# Designing a minibinder for a NUDIX domain protein

The target is a NUDIX domain-containing protein from Bacillales.

Target sequence: MEQKRIREFTATVYVLNEEHNALLFMKRRKPPFAGCFFPPGGHLEPNETPDEAAVREVQEETGYSIRLLSVQVDSNPEPGVVPLAFPINIQLERIDDQHDHIDYIYVGEVLRRERTEAGEEWMWLDAAQLDEEPVPAVIRVVAKRVLQENSSIRGIIALKR

Starting binder: YRRAYRELMAFLRSFPGFDIYLVILMVAAAEREVREAIERGDSEAEIEELIRELREAFREELARRRAEQAERRRQ

Every structure here is a computer model, and every verdict on binding is predicted from the modeled interface, not measured.

1. The first variant carries E31R, and its predicted affinity is higher than the starting binder's. The glutamate at position 31, in the binder's second helix, has no steady contact with the target. Arginine reaches farther and donates a hydrogen bond to the backbone of target S70, in a loop. Elsewhere on the helix, binder L25 picks up packing against target N150. The likely benefit is that a long, positively charged side chain puts an idle position to work. This variant becomes the template, the design on which further changes are made.

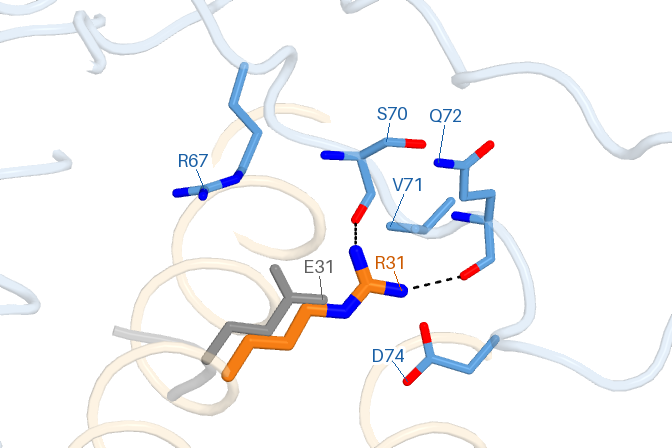
E31R beside target R67, S70, V71, Q72 and D74, with the old side chain in gray, the new one in orange and the target's residues in blue. Each close-up shows one of several predicted models, with close polar atoms joined by dashes; the text counts only contacts that most of the models share.

2. With M9I, predicted affinity is higher than the template's. The methionine, in the first helix, makes no lasting contact, and the isoleucine only grazes target Q72, so direct contact hardly explains the gain. There are shifts elsewhere: binder I24 now packs against target V107, while binder R31 gives up its hydrogen bond to S70 and lies against target R67, despite their like charges. The branched side chain may subtly alter how the binder sits. I9 joins R31 in the template.

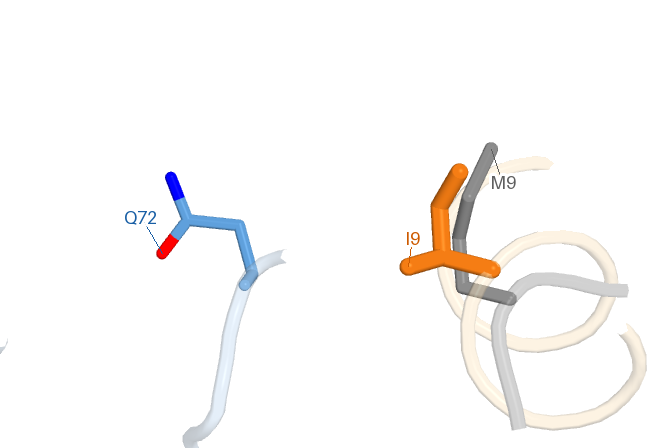
M9I shown with target Q72.

3. A28G lowers predicted affinity. Alanine 28, in the second helix, rests its methyl group on target L69. Glycine has no side chain to offer and merely brushes target H20, L69 and E109. Binder R31 and R35 gain salt bridges with target E109, but binder I24 and L25 lose their packing on target S70 and N150. The missing hydrophobic contact probably matters, and glycine also tends to make a helix less stable. The template keeps its alanine.

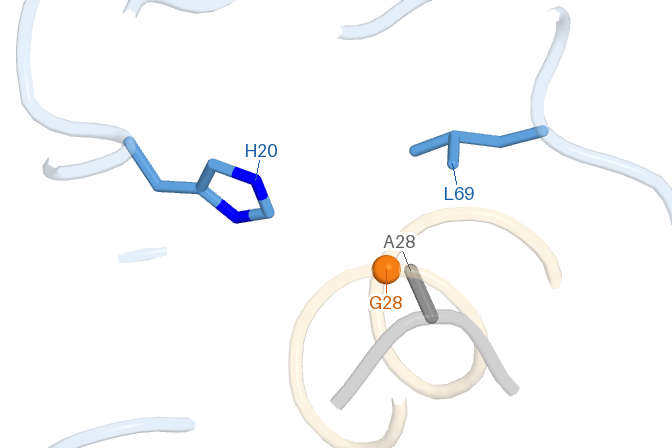
A28G next to target H20 and L69.

4. The next change is E53R, which leaves predicted affinity about the same. Glutamate 53, in the third helix, has no steady partner on the target, and arginine makes only glancing contact with target K160. Elsewhere, binder I9 gains target V73 and binder I24 loses target V107. Since even a reversal of charge has so little effect, position 53 seems to lie outside the working interface. The change is not carried forward.

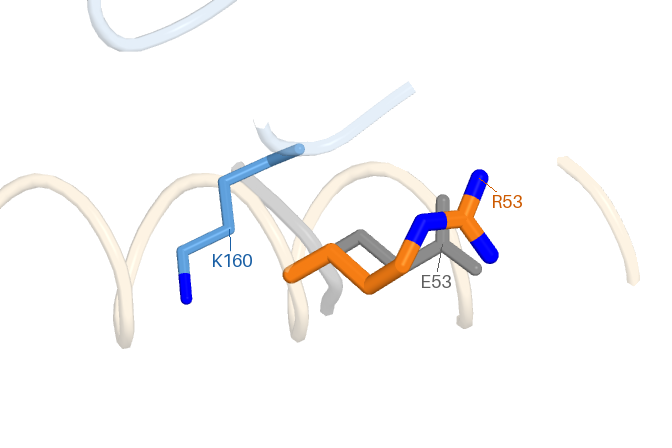
E53R and target K160.

5. Predicted affinity is essentially unchanged by R13T. Arginine 13, in the first helix, lays its long side chain across target V71 and V73, whereas the shorter threonine only just reaches V71. Gains and losses in the second helix may even things out: binder V27 packs on target V71, binder R31 regains its hydrogen bond to the target S70 backbone and binder R32 pairs with target E109, while binder I24 slips off target S70 and V107. R13 stays.

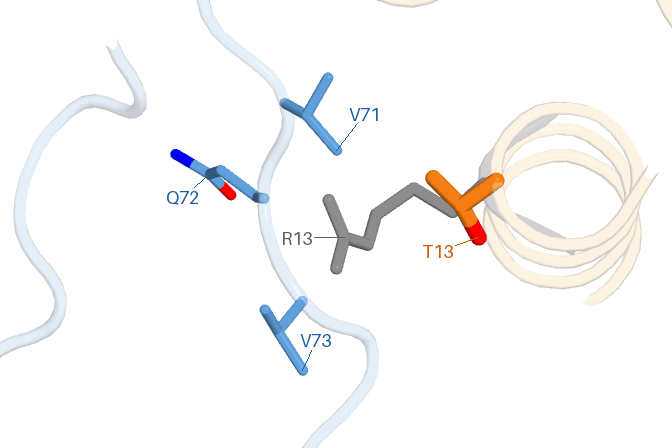
R13T with target V71, Q72 and V73.

6. For Y21E/R31E/F58Q, predicted affinity is far lower. In the template, binder Y21 lies on target I88, V142, R145 and V146, binder R31 leans on target R67, and binder F58, in the third helix, covers target I153 and I157. The variant cannot be placed on the target with any confidence, so there are no new contacts to read. Putting charged or polar groups in place of aromatic rings on largely hydrophobic surfaces is plausibly costly, and R31E reverses an earlier gain. The blame cannot be divided among the three changes, and all are dropped.

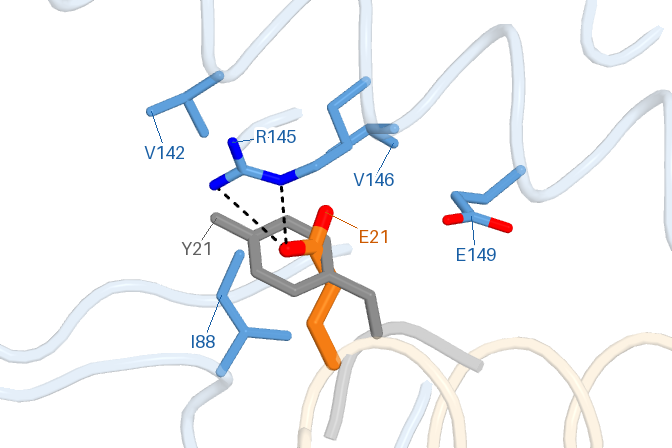
Y21E, one of this variant's changes, with target I88, V142, R145, V146 and E149.

7. Combining I9K/Y21F/E53D gives much the same predicted affinity as the template. Where isoleucine 9 grazes target Q72, lysine forms a salt bridge with target D74. Phenylalanine 21 keeps the tyrosine's packing on target I88, R145 and V146 and trades V142 for E149. Aspartate 53, like the glutamate before it, finds no steady partner. Binder I24 gains target F86, but binder R13 and V23 lose target V71 and binder I20 loses I88. The tyrosine's hydroxyl looks dispensable, although opposing effects could be canceling. The template is left as it is.

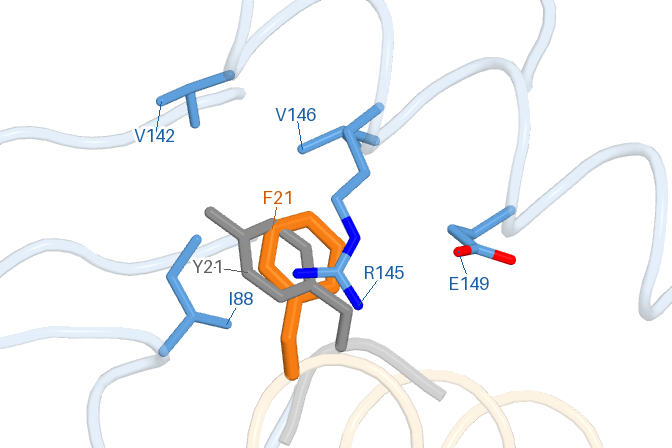
Y21F, one of this variant's changes, with target I88, V142, R145, V146 and E149.

8. R31Y sends predicted affinity sharply lower. On paper the swap is attractive: arginine 31 sits against the like-charged target R67, and tyrosine keeps that packing, removes the repulsion and adds a hydrogen bond to R67. The local contacts therefore do not explain the drop. Farther away, binder V23 and I24 lose target V71 and V107, and binder R65 loses a hydrogen bond to target S152. A rigid ring may disturb the binder's seating where a flexible arginine can adapt. R31 is retained.

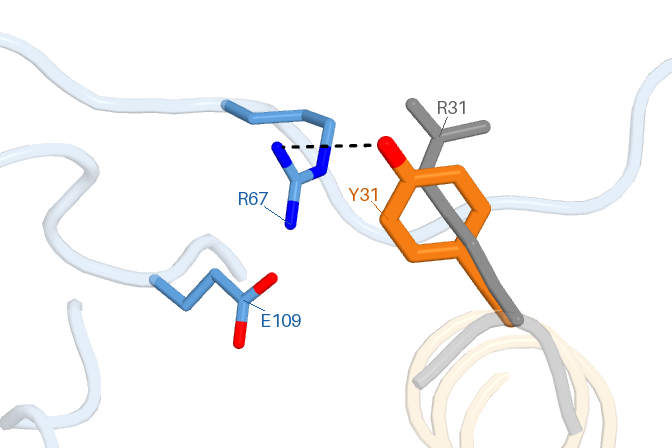
R31Y near target R67 and E109.

9. With A28L, predicted affinity falls below the template's. Leucine packs on target L69, just as alanine does, and finds no further partner for its extra bulk. Binder Y21 shifts, leaving target R145 for V107, E149 and N150, while binder R13 and I20 lose target V71 and I88. This suggests that the larger side chain nudges the helix out of place. With glycine also unfavorable, the space over L69 seems sized for a methyl group, and A28 remains.

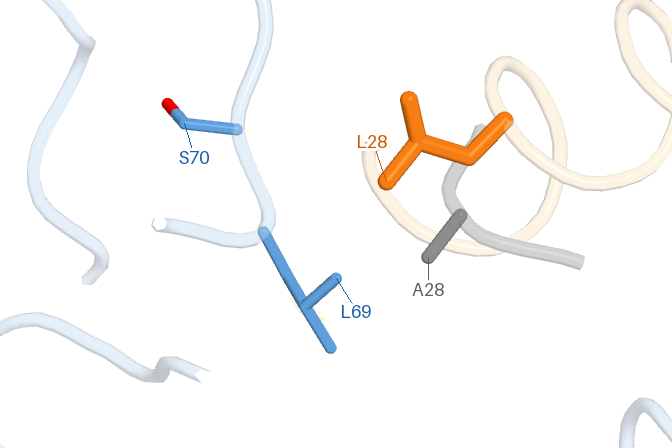
A28L shown against target L69 and S70.

10. Predicted affinity is much lower for I24Q. Isoleucine 24, in the second helix, packs on target L69, S70 and V107. Glutamine packs on L69, S70 and V71 and forms hydrogen bonds to the backbone of target L69 and F86. Those bonds may not repay the cost of taking an amide out of water and fitting a longer side chain into a mostly hydrophobic site. The neighbors move too, with binder A28 coming off target L69 and binder Y21 off target R145. The variant is set aside.

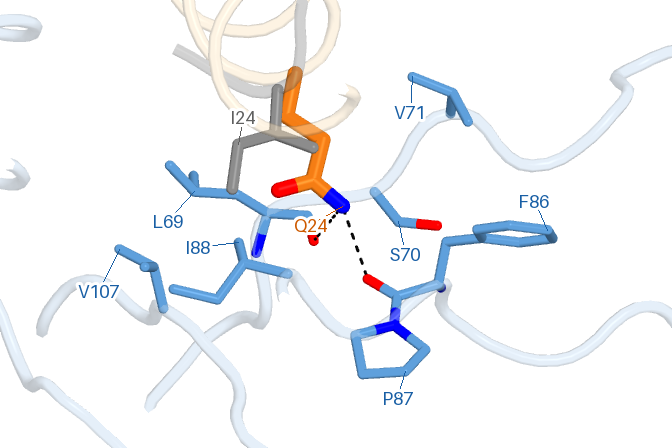
I24Q among target L69, S70, V71, F86, P87, I88 and V107.

11. The I20F variant has a far lower predicted affinity than the template. Isoleucine 20, early in the second helix, packs against both F86 and I88 of the target. Phenylalanine keeps I88 but loses F86, and binder V23 and I24 lose their hold on target V71 and V107. Both side chains are hydrophobic, so shape is the probable issue: a broad, flat ring seems not to nest where the branched isoleucine does. I20 is kept.

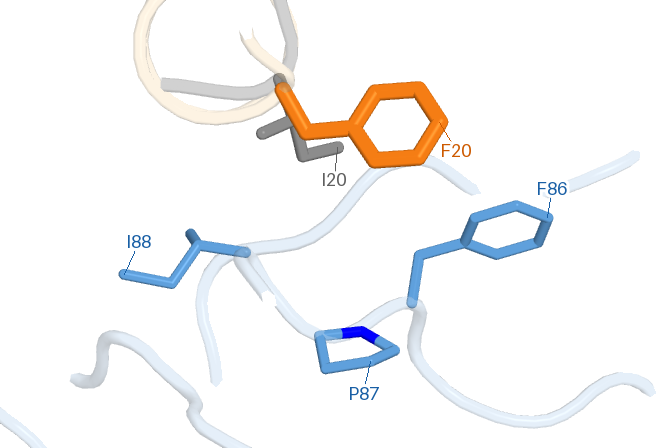
I20F alongside target F86, P87 and I88.

12. I24T raises predicted affinity. Isoleucine's contacts with target L69, S70 and V107 give way to threonine's with L69 and I88, and binder R31 no longer presses on the like-charged target R67. Threonine branches close to the backbone, as isoleucine does, but is smaller. Set beside the glutamine result, this suggests that the site prefers a compact, branched side chain and can accept a polar group if it comes in that shape. T24 enters the template.

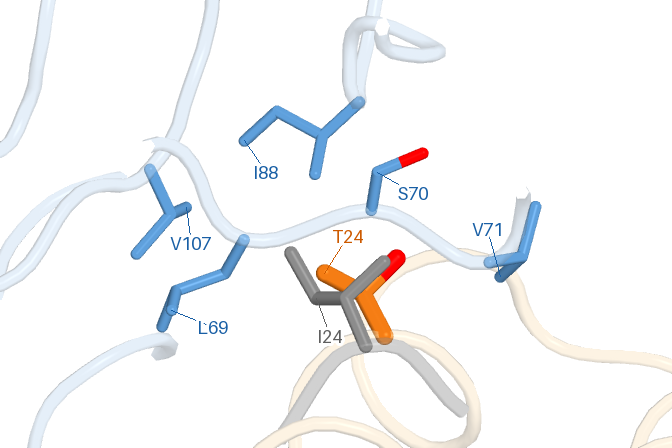
I24T with target L69, S70, V71, I88 and V107.

13. E60R makes no real difference to predicted affinity. Glutamate 60, in the third helix, forms a salt bridge with target K160, and the arginine that replaces it has no steady contact at all. The bridge evidently contributes little, perhaps because water competes well for charges at the edge of an interface. The template keeps E60.

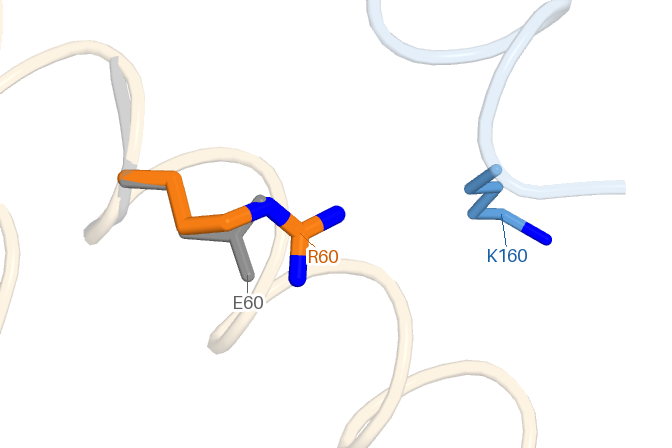
E60R beside target K160.

14. With I9V/Y21I/E61L, predicted affinity is higher. Isoleucine 9 only skims target V71 in the current template, while valine packs on V73. Isoleucine 21 holds on to target I88, R145 and V146, giving up the tyrosine's contact with V142. In the third helix, glutamate 61 rests on target I156, and leucine instead packs on S152 and I153, bringing a nonpolar side chain to a largely nonpolar helix face. Binder L22, T24 and A57 also gain packing on target E149, S70 and I156, respectively. A closer hydrophobic fit is a reasonable explanation, though no single change can be given the credit. All three pass into the template.

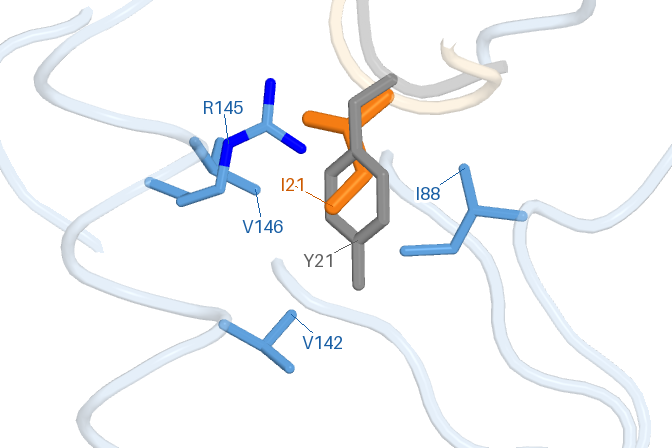
Y21I, one of this variant's changes, with target I88, V142, R145 and V146.

15. After R6M, predicted affinity stays about level. Arginine 6, in the first helix, has no steady contact, and methionine packs on target V73. Binder V9 already touches that valine, so further cover at this outlying spot may add little. The change is not adopted.

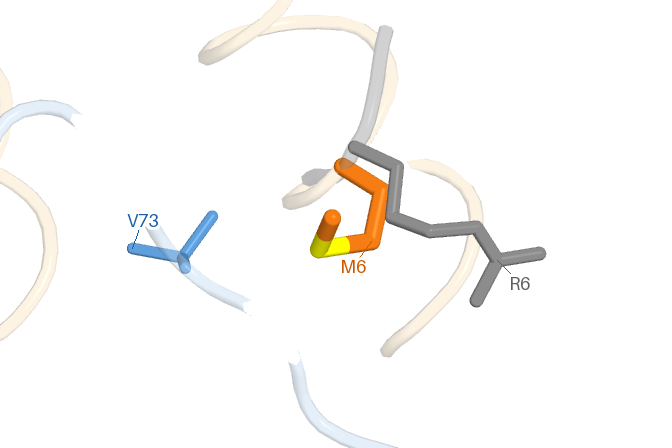
R6M and target V73.

16. R32A also leaves predicted affinity about where it was. Arginine 32, in the second helix, makes a hydrogen bond to target H20 and a salt bridge with target E109. Alanine loses both and gains nothing. As at position 60, these polar contacts seem to be worth little more than the interactions with water that they replace. R32 stays in the template.

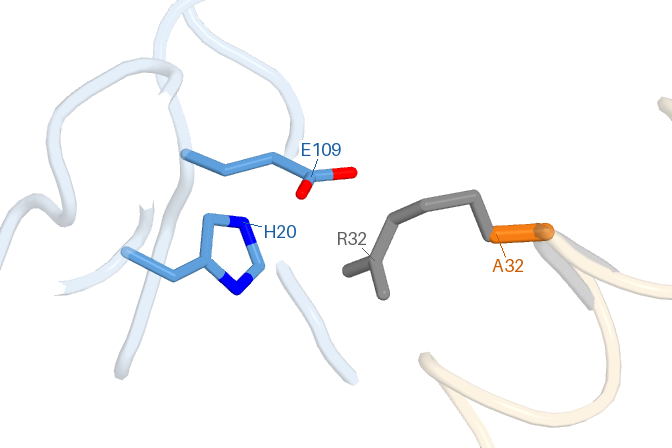
R32A with target H20 and E109.

17. Predicted affinity for E60D is similar to the template's. Glutamate 60 now lies against target I156, and the shorter aspartate exchanges that packing for a salt bridge with target K160. Glutamate, aspartate and arginine all perform alike here, which points to a tolerant position. The template is unchanged.

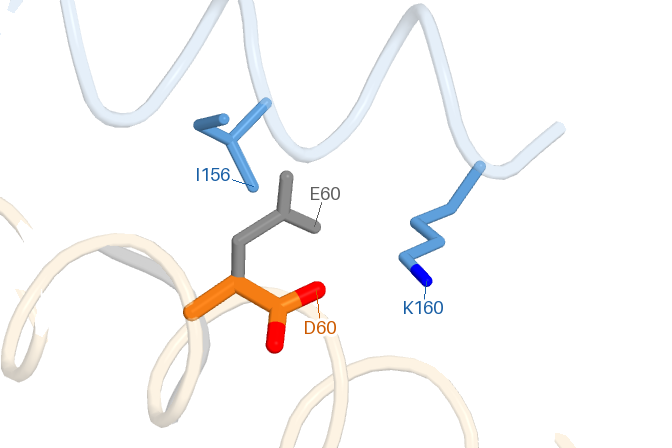
E60D next to target I156 and K160.

The best design overall is variant 14, which differs from the start by M9V/Y21I/I24T/E31R/E61L. Its predicted affinity is far higher than the starting binder's, and its interface is modeled with confidence.

Final binder: YRRAYRELVAFLRSFPGFDIILVTLMVAAARREVREAIERGDSEAEIEELIRELREAFRELLARRRAEQAERRRQ

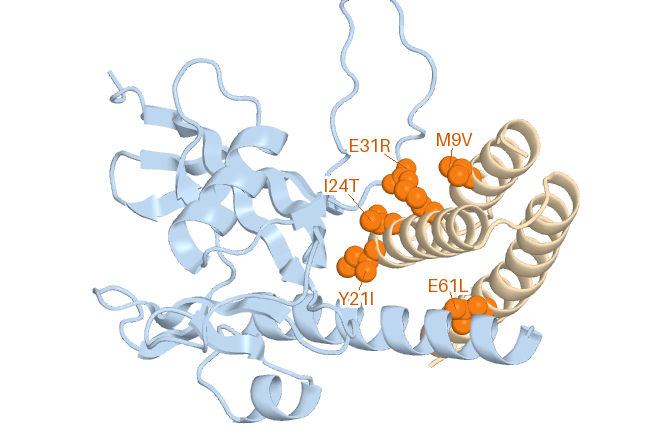
The whole final complex, with the target in pale blue, the binder in pale orange and the side chains that differ from the start as orange spheres.

For this target, the predictions favor a second helix whose side chains are closely matched in size to the surface formed by target L69, S70, V71, F86 and I88. That means a branched isoleucine at binder position 20, a compact threonine at 24 and an alanine at 28. Position 21 takes a hydrophobic side chain, aromatic or aliphatic, against target I88, R145 and V146. At position 31 they favor arginine, which in the final model forms a salt bridge with target D74, and at position 9 a branched hydrophobic residue near target V73.

The final model also lays binder L22, L25, M26, L54, F58 and L61 along the target helix running from V146 to I157, with binder D19, E33 and R65 pairing with target R145, R161 and E149. None of these binder positions is varied alone, so their individual worth is uncertain. Positions 6, 13, 32, 53 and 60 tolerate the changes tried, even when a salt bridge is lost.

The predictions argue against an aromatic ring at 20 or 31, glutamine at 24, glycine or leucine at 28, and the combination of polar replacements at 21 and 58 with glutamate at 31. Above all, they favor a good fit in the hydrophobic center of the interface over extra hydrogen bonds or salt bridges.